# A minibinder for a Lactococcus iron chaperone

The target, an iron chaperone from Lactococcus (possibly one domain of it): MTAEDYYATLDSSQDPHVLALRKLIMENAQVEELIAWSMPTFKLKATGKNFLSIKATKKFVSLYIFQDKGGDSVQQEIIFDTFKDYAPSTGGGGQMITVRFDYKKNLPEQLLKDFIQFQVKAVTEK

The starting design, a 68-residue minibinder: SRERRRQRLRLARIRLLAGIYRDSGPSPFERRAITRLYERLLERAAAEGNRELYAQAKAEFERFQRAQ

Structure prediction before any mutation:
Amino acid sequence: MTAEDYYATLDSSQDPHVLALRKLIMENAQVEELIAWSMPTFKLKATGKNFLSIKATKKFVSLYIFQDKGGDSVQQEIIFDTFKDYAPSTGGGGQMITVRFDYKKNLPEQLLKDFIQFQVKAVTEK
Amino acid sequence: SRERRRQRLRLARIRLLAGIYRDSGPSPFERRAITRLYERLLERAAAEGNRELYAQAKAEFERFQRAQ
Repeated sequence: MTAEDYYATLDSSQDPHVLALRKLIMENAQVEELIAWSMPTFKLKATGKNFLSIKATKKFVSLYIFQDKGGDSVQQEIIFDTFKDYAPSTGGGGQMITVRFDYKKNLPEQLLKDFIQFQVKAVTEK
Repeated sequence: SRERRRQRLRLARIRLLAGIYRDSGPSPFERRAITRLYERLLERAAAEGNRELYAQAKAEFERFQRAQ
């Protein structure tokens, strides 16, 4: 499965949010897109590490935000503050934070742009 | 105490992040994110009566606010 194959499976209720989120990631970070865990996964070119992943569900699109091994509680606080209205949760032993964008609500494009630029600096300059 | 040690470790973390964004010229979003972290730490330090940490964090926060 290619990333294009994944996006081709989306229906019209999903397309606006999922494709906009993909575009925001590609425009605001130097990434390589690939399929991992059956999902579009974006690796930062500067680090070679997983940076973000997208998962389209029936009612919302999830953004997975990867962190270094062991996590970073200060970074986690920033992410939870930033996306407080988007059902943030932790997974992977603190190595991953999930935020969720309901297809019935506007995608917060400026917030996402600002966050992606912030996160690139945070993970590249450690 | 455990709480005072925890507050010192958090200040050290905030300082590291503030340095990253300060060195690259912080955006309004980055300034707001770091400001929130300092404000919460100051509030917690005050509530705990941790005067030494409060003074240190306050001075560092003011330097971050002035620096470009």

The site is mostly helical, with the target's nonpolar Val74, Ile78, Phe115 and Phe118 among charged residues such as Asp72, Glu77, Asp81, Lys121 and Glu125. The binder meets it with its first two helices. Every residue numbered 72 or higher here is the target's, and every lower one is the binder's.

All structures, and the effects of all replacements, are inferred by computation rather than measured. Each variant is compared with the parent sequence, the best design up to that point.

## Arginine in place of Leu37

With arginine in place of Leu37, the interface is predicted to become much weaker. The leucine, in helix 2, rests against the target's Val74, Glu77 and Ile78, while the variant has no reliable bound arrangement. A long, charged side chain probably fits poorly beside two nonpolar residues, even with a glutamate nearby. The parent sequence stays.

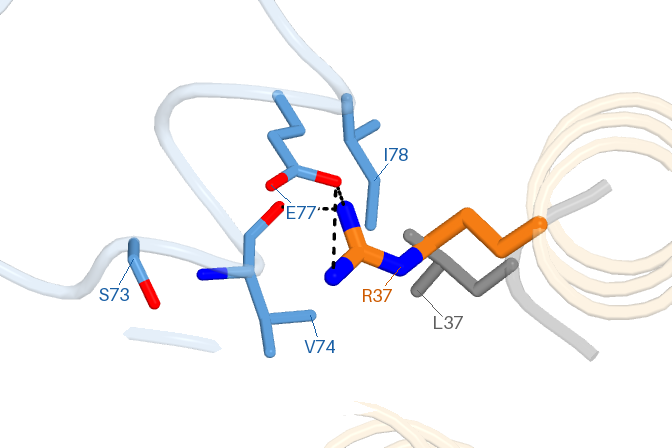
Arginine in place of Leu37, with the old side chain gray, the new one orange, and the target's Ser73, Val74, Glu77 and Ile78 blue. In every panel, a dashed line is a polar contact in that particular model; some don't hold up in repeat predictions, and the text doesn't count them.

## Glutamine in place of Arg10, arginine in place of Asp23

Predicted consequence of glutamine in place of Arg10 and arginine in place of Asp23: strengthened binding. In helix 1, position 10 trades a hydrogen bond to the target's Ser73 and a salt bridge with Glu77 for contact with Val74. Position 23, previously unengaged, pairs with Glu125, which a positive charge should suit better than a negative one.

Elsewhere, the binder's Arg44 takes up a salt bridge with Glu77, Arg40 settles against Asp81, and Ile20 leaves Lys121. Neither replacement can be credited alone, and both enter the parent sequence.

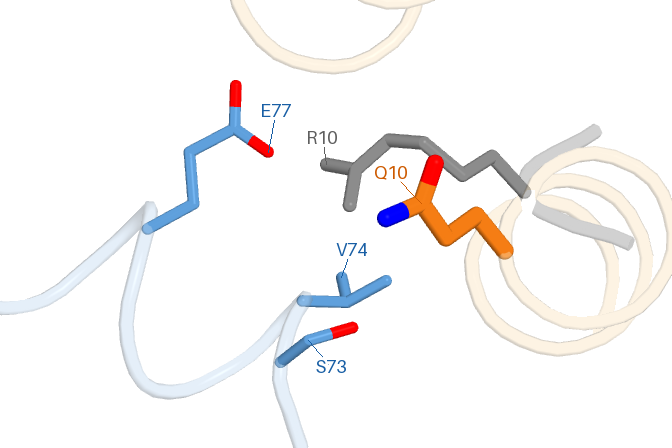
Glutamine in place of Arg10, with the target's Ser73, Val74 and Glu77.

## Tyrosine in place of Phe29, isoleucine in place of Leu37

Tyrosine in place of Phe29, with isoleucine in place of Leu37, is a large loss for predicted binding. In the parent sequence, Phe29 of helix 2 nestles among the target's Thr82, Leu111, Asp114, Phe115 and Phe118. The variant cannot be placed with confidence. An added hydroxyl may crowd that pocket, or isoleucine's branch may sit badly by Val74 and Ile78. Neither replacement is kept.

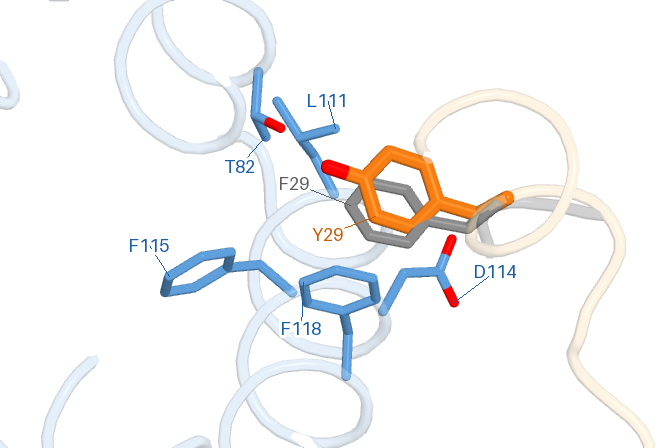
Tyrosine in place of Phe29, laid onto the parent's pose, with the target's Thr82, Leu111, Asp114, Phe115 and Phe118.

## Alanine in place of Leu37

Logged alanine in place of Leu37. Predicted affinity for the target: improved. Alanine only grazes the target's Val74, giving up leucine's contacts with Glu77 and Ile78, and the binder's Arg40 no longer lies against Asp81. Lost contacts do not explain a gain. One possibility, consistent with the arginine and isoleucine variants, is that space is tight here and a small side chain lets the helices seat better. Ala37 is carried forward.

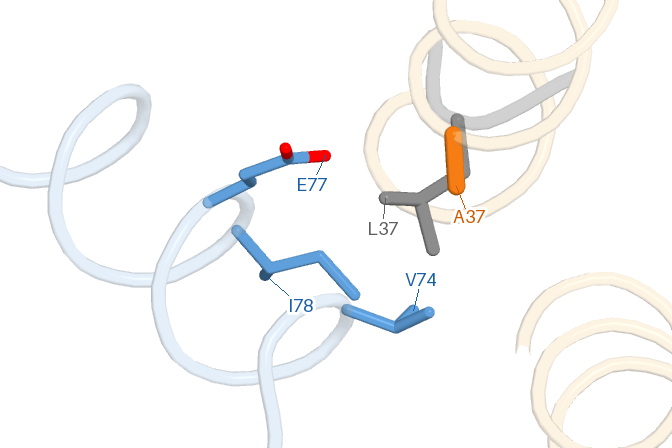
Alanine in place of Leu37, with the target's Val74, Glu77 and Ile78.

## Alanine in place of Glu43

With alanine in place of Glu43, the modelled interface becomes neither stronger nor weaker. Neither residue makes steady contact with the target from this helix 2 position, so the charge appears dispensable. The parent sequence keeps Glu43.

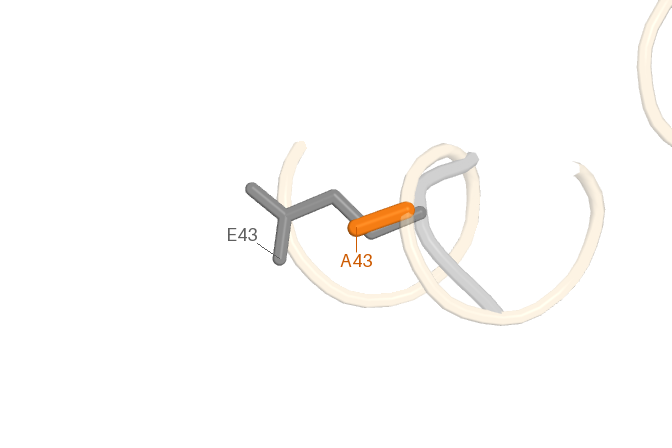
Alanine in place of Glu43, with no target residue close enough to draw.

## Methionine in place of Phe29

Expected consequence of methionine in place of Phe29: greatly weakened binding. The phenyl ring fills the pocket by the target's Leu111, Phe115 and Phe118, and without it no convincing complex emerges. Methionine is nonpolar but flexible, which suggests that the pocket needs the ring's flat, rigid shape as well as its hydrophobicity. Phe29 stays.

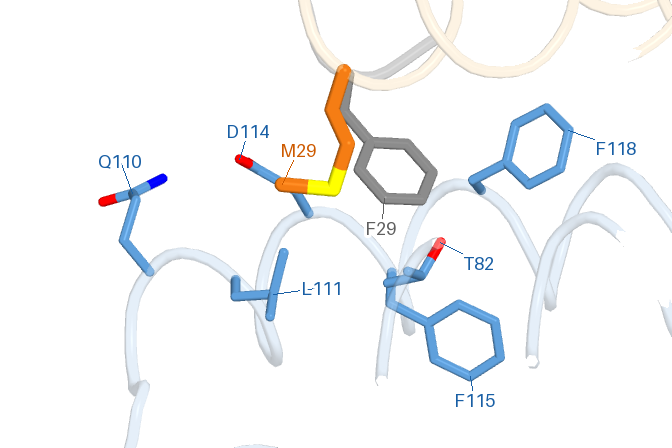
Methionine in place of Phe29, laid onto the parent's pose, with the target's Thr82, Leu111, Asp114, Phe115 and Phe118.

## Alanine in place of Ile14

Alanine in place of Ile14 is a severe loss for computed binding. In the parent sequence this helix 1 isoleucine leans on the target's Val74, whereas the variant's position on the target is uncertain. Alanine is probably too short to cover the valine, and it may also support the binder's own fold less well. Ile14 is retained.

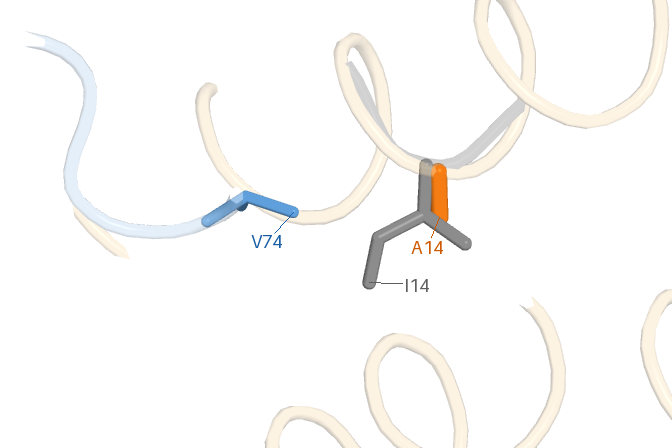
Alanine in place of Ile14, laid onto the parent's pose, with the target's Val74.

## Valine in place of Ile20, glutamine in place of Arg36

Logged valine in place of Ile20 and glutamine in place of Arg36. Predicted affinity: much worsened. Valine, in helix 1, still touches the target's Lys121 and Glu125. Glutamine, in helix 2, merely brushes Glu77 and Asp81, where arginine lies against Asp81 and forms a salt bridge with it.

The binder's Arg23 also loses its pairing with Glu125, and Glu30 its contact with Phe118. Removing a positive charge opposite an acidic patch is a plausible cause, though the shorter valine may contribute. Both replacements are dropped.

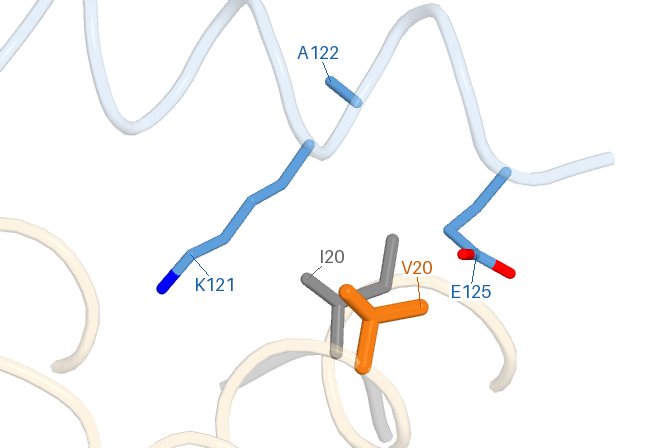
Valine in place of Ile20, with the target's Lys121, Ala122 and Glu125.

## Arginine in place of Leu9, threonine in place of Ser24, leucine in place of Ile34

With arginine in place of Leu9, threonine in place of Ser24 and leucine in place of Ile34, the interface is expected to become stronger. Thr24, in helix 1, keeps serine's hydrogen bond to the target's Lys121 but loses the accompanying packing. Positions 9 and 34 have no steady target contact before or after. The contacts leave the gain unexplained, and all three replacements join the parent sequence together.

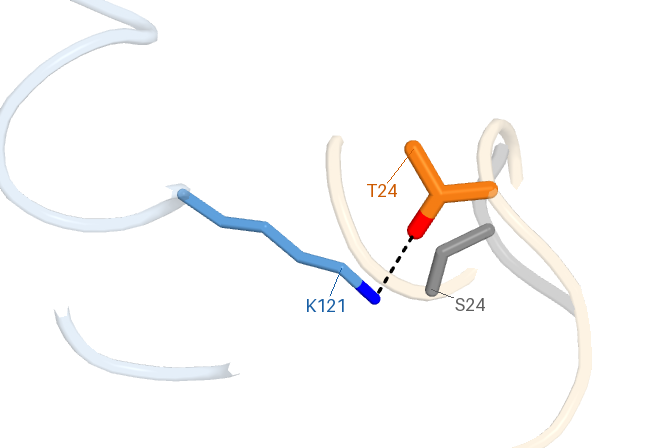
Threonine in place of Ser24, with the target's Lys121.

## Leucine in place of Asn50

Modelled consequence of leucine in place of Asn50: preserved binding. This binder loop position holds no lasting contact with the target in either form, so the nonpolar side chain apparently finds nothing there to cover. It is not adopted.

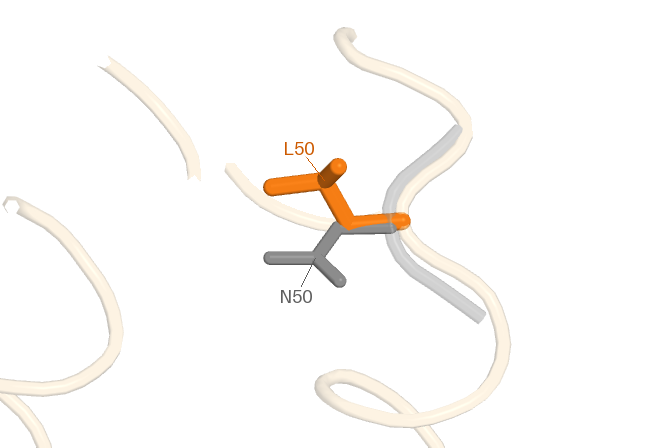
Leucine in place of Asn50, with no target residue within drawing distance.

## Valine in place of Ala33, glutamate in place of Gln56

Valine in place of Ala33, with glutamate in place of Gln56, is predicted to be binding-neutral. Alanine, in helix 2, scarcely reaches the target's Ile78, while valine fits against both Ile78 and Phe118. Position 56, in helix 3, remains unengaged. The added nonpolar contact brings no evident benefit, and the parent sequence is unchanged.

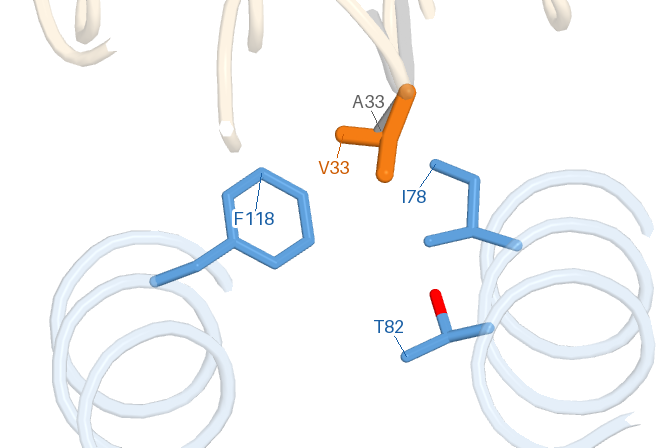
Valine in place of Ala33, with the target's Ile78, Thr82 and Phe118.

## Glutamate in place of Ala46

Logged glutamate in place of Ala46. Computed affinity: maintained. Neither side chain engages the target from this part of helix 2, which probably explains why a new negative charge is tolerated. Ala46 remains.

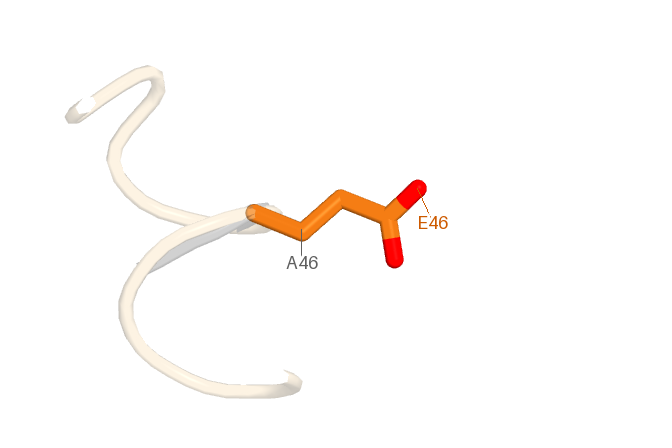
Glutamate in place of Ala46, with no target residue near enough to show.

## Glutamine in place of Leu16

With glutamine in place of Leu16, the predicted interface becomes neither stronger nor weaker. The leucine, in helix 1, lies along the target's loop residue Lys126, while glutamine only skims Glu125 and Lys126. Packing at this polar edge seems to count for little. The parent sequence keeps Leu16.

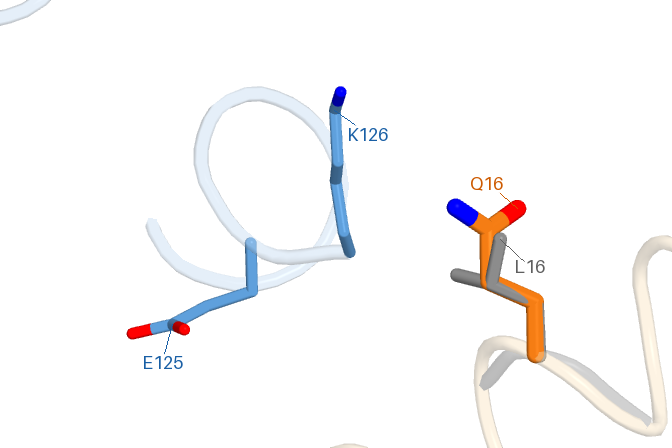
Glutamine in place of Leu16, with the target's Glu125 and Lys126.

## Methionine in place of Gln10, isoleucine in place of Phe29

Predicted consequence of methionine in place of Gln10 and isoleucine in place of Phe29: sharply weakened binding. Methionine keeps contact with the target's Val74 but lacks the hydrogen bond that Gln10 makes to Ser73 in the current parent. Isoleucine occupies the Phe29 pocket without reaching Phe118.

The binder's Arg44 loses its salt bridge with Glu77, although Arg32 gains one with Asp81 and Ala33 meets Ile78. The earlier result with methionine at position 29 makes the missing ring a likely cause, but position 10 may share the blame. Neither replacement is kept.

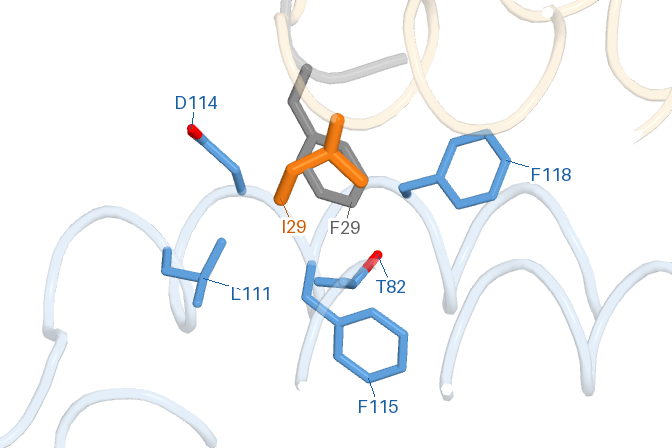
Isoleucine in place of Phe29, with the target's Thr82, Leu111, Asp114, Phe115 and Phe118.

## Valine in place of Ala33

Valine in place of Ala33, on its own, is binding-neutral in the prediction. It again reaches the target's Ile78 and Phe118, while the binder's Arg36 stops resting against Asp81. The two effects may offset each other, or the extra packing may simply be worth little. Ala33 stays.

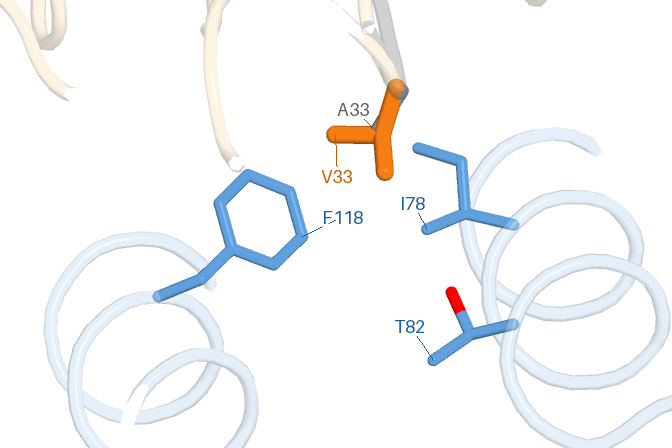
Valine in place of Ala33, beside the target's Ile78, Thr82 and Phe118.

## Tyrosine in place of Arg13 and Leu17, threonine in place of Arg36

Logged tyrosine in place of both Arg13 and Leu17, and threonine in place of Arg36. Expected affinity: greatly worsened. In helix 1, Tyr13 still touches the target's Asp72 and Val74 but loses arginine's salt bridge with Asp72 and hydrogen bond to the Ala122 backbone. Tyr17 gives up leucine's contact with Phe118, lies against Val74, Ala122 and Lys126, and hydrogen-bonds to Asp72. Thr36 stays against Asp81, with a hydrogen bond instead of a salt bridge.

The binder's Tyr21 gains a hydrogen bond to the Phe118 backbone and Ala33 meets Ile78, but Ile20 leaves Lys121 and Arg40 no longer pairs with Glu77. Hydroxyls seem poor substitutes for charge pairing here, though the bulk of the rings could also matter. All three replacements are discarded.

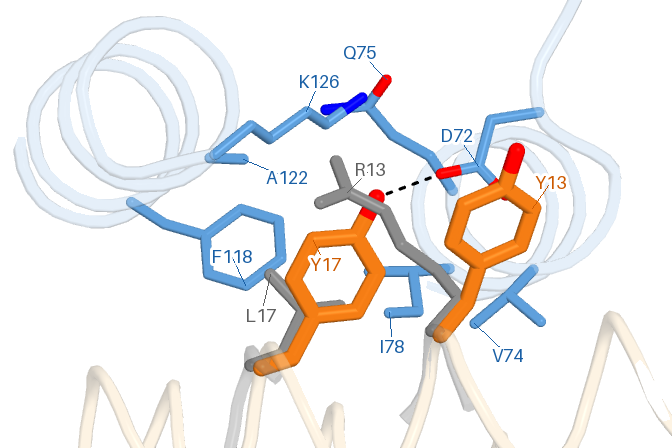
Tyrosine in place of Leu17 and Arg13, with the target's Asp72, Val74, Ile78, Phe118, Ala122 and Lys126.

## Isoleucine in place of Arg44

With isoleucine in place of Arg44, the interface is predicted to become far weaker. The arginine reaches from helix 2 to form a salt bridge with the target's Glu77, while the short, uncharged isoleucine makes no steady contact. This lone replacement suggests that the charge pair matters considerably. Arg44 is retained.

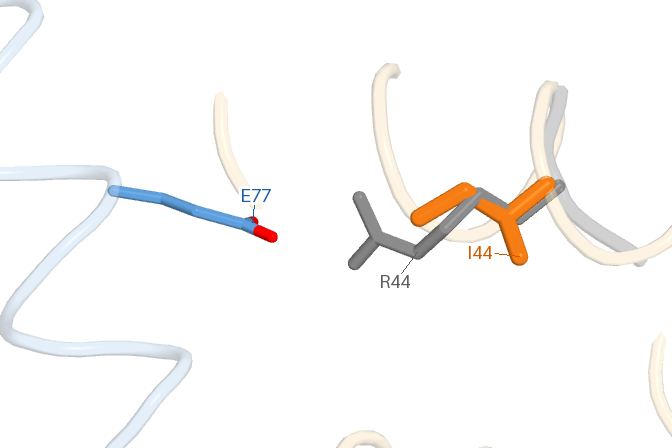
Isoleucine in place of Arg44, with the target's Glu77.

## The resulting design

The best design overall: SRERRRQRRQLARIRLLAGIYRRTGPSPFERRALTRAYERLLERAAAEGNRELYAQAKAEFERFQRAQ

It differs from the start by Arg9, Gln10, Arg23, Thr24, Leu34 and Ala37. Its predicted binding is far better, and its interface is modelled with confidence.

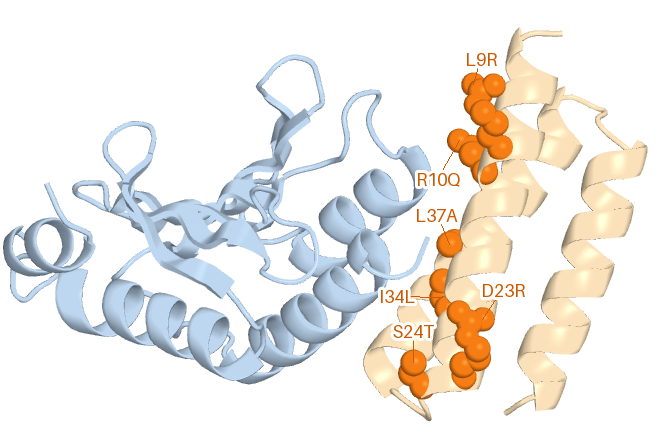
The final complex, with the target pale blue, the binder pale orange, and side chains that differ from the start as orange spheres.

## What this target wants from a binder

The predictions favor nonpolar anchors of particular shapes: phenylalanine at binder position 29, in the pocket by the target's Leu111, Phe115 and Phe118, and isoleucine at 14, against Val74. At position 37 they prefer alanine to leucine and strongly disfavor arginine.

They also favor arginines facing the target's acidic residues. The clearest case is Arg44 opposite Glu77. Support for Arg36 at Asp81 and Arg13 at Asp72 comes from combined replacements, and Arg40 bridges Glu77 and Asp81 but is never varied. Around these, the modelled interface has Gln10 bonding to Ser73, Leu17 against Phe118 and Ala122, and Ile20, Thr24 and Glu30 meeting Lys121.

The changes to avoid, by these predictions, are replacing the Phe29 ring, trimming Ile14 to alanine and removing the arginines' charges. Binder positions 16, 33, 43, 46, 50 and 56 tolerate the replacements tried, with no predicted gain.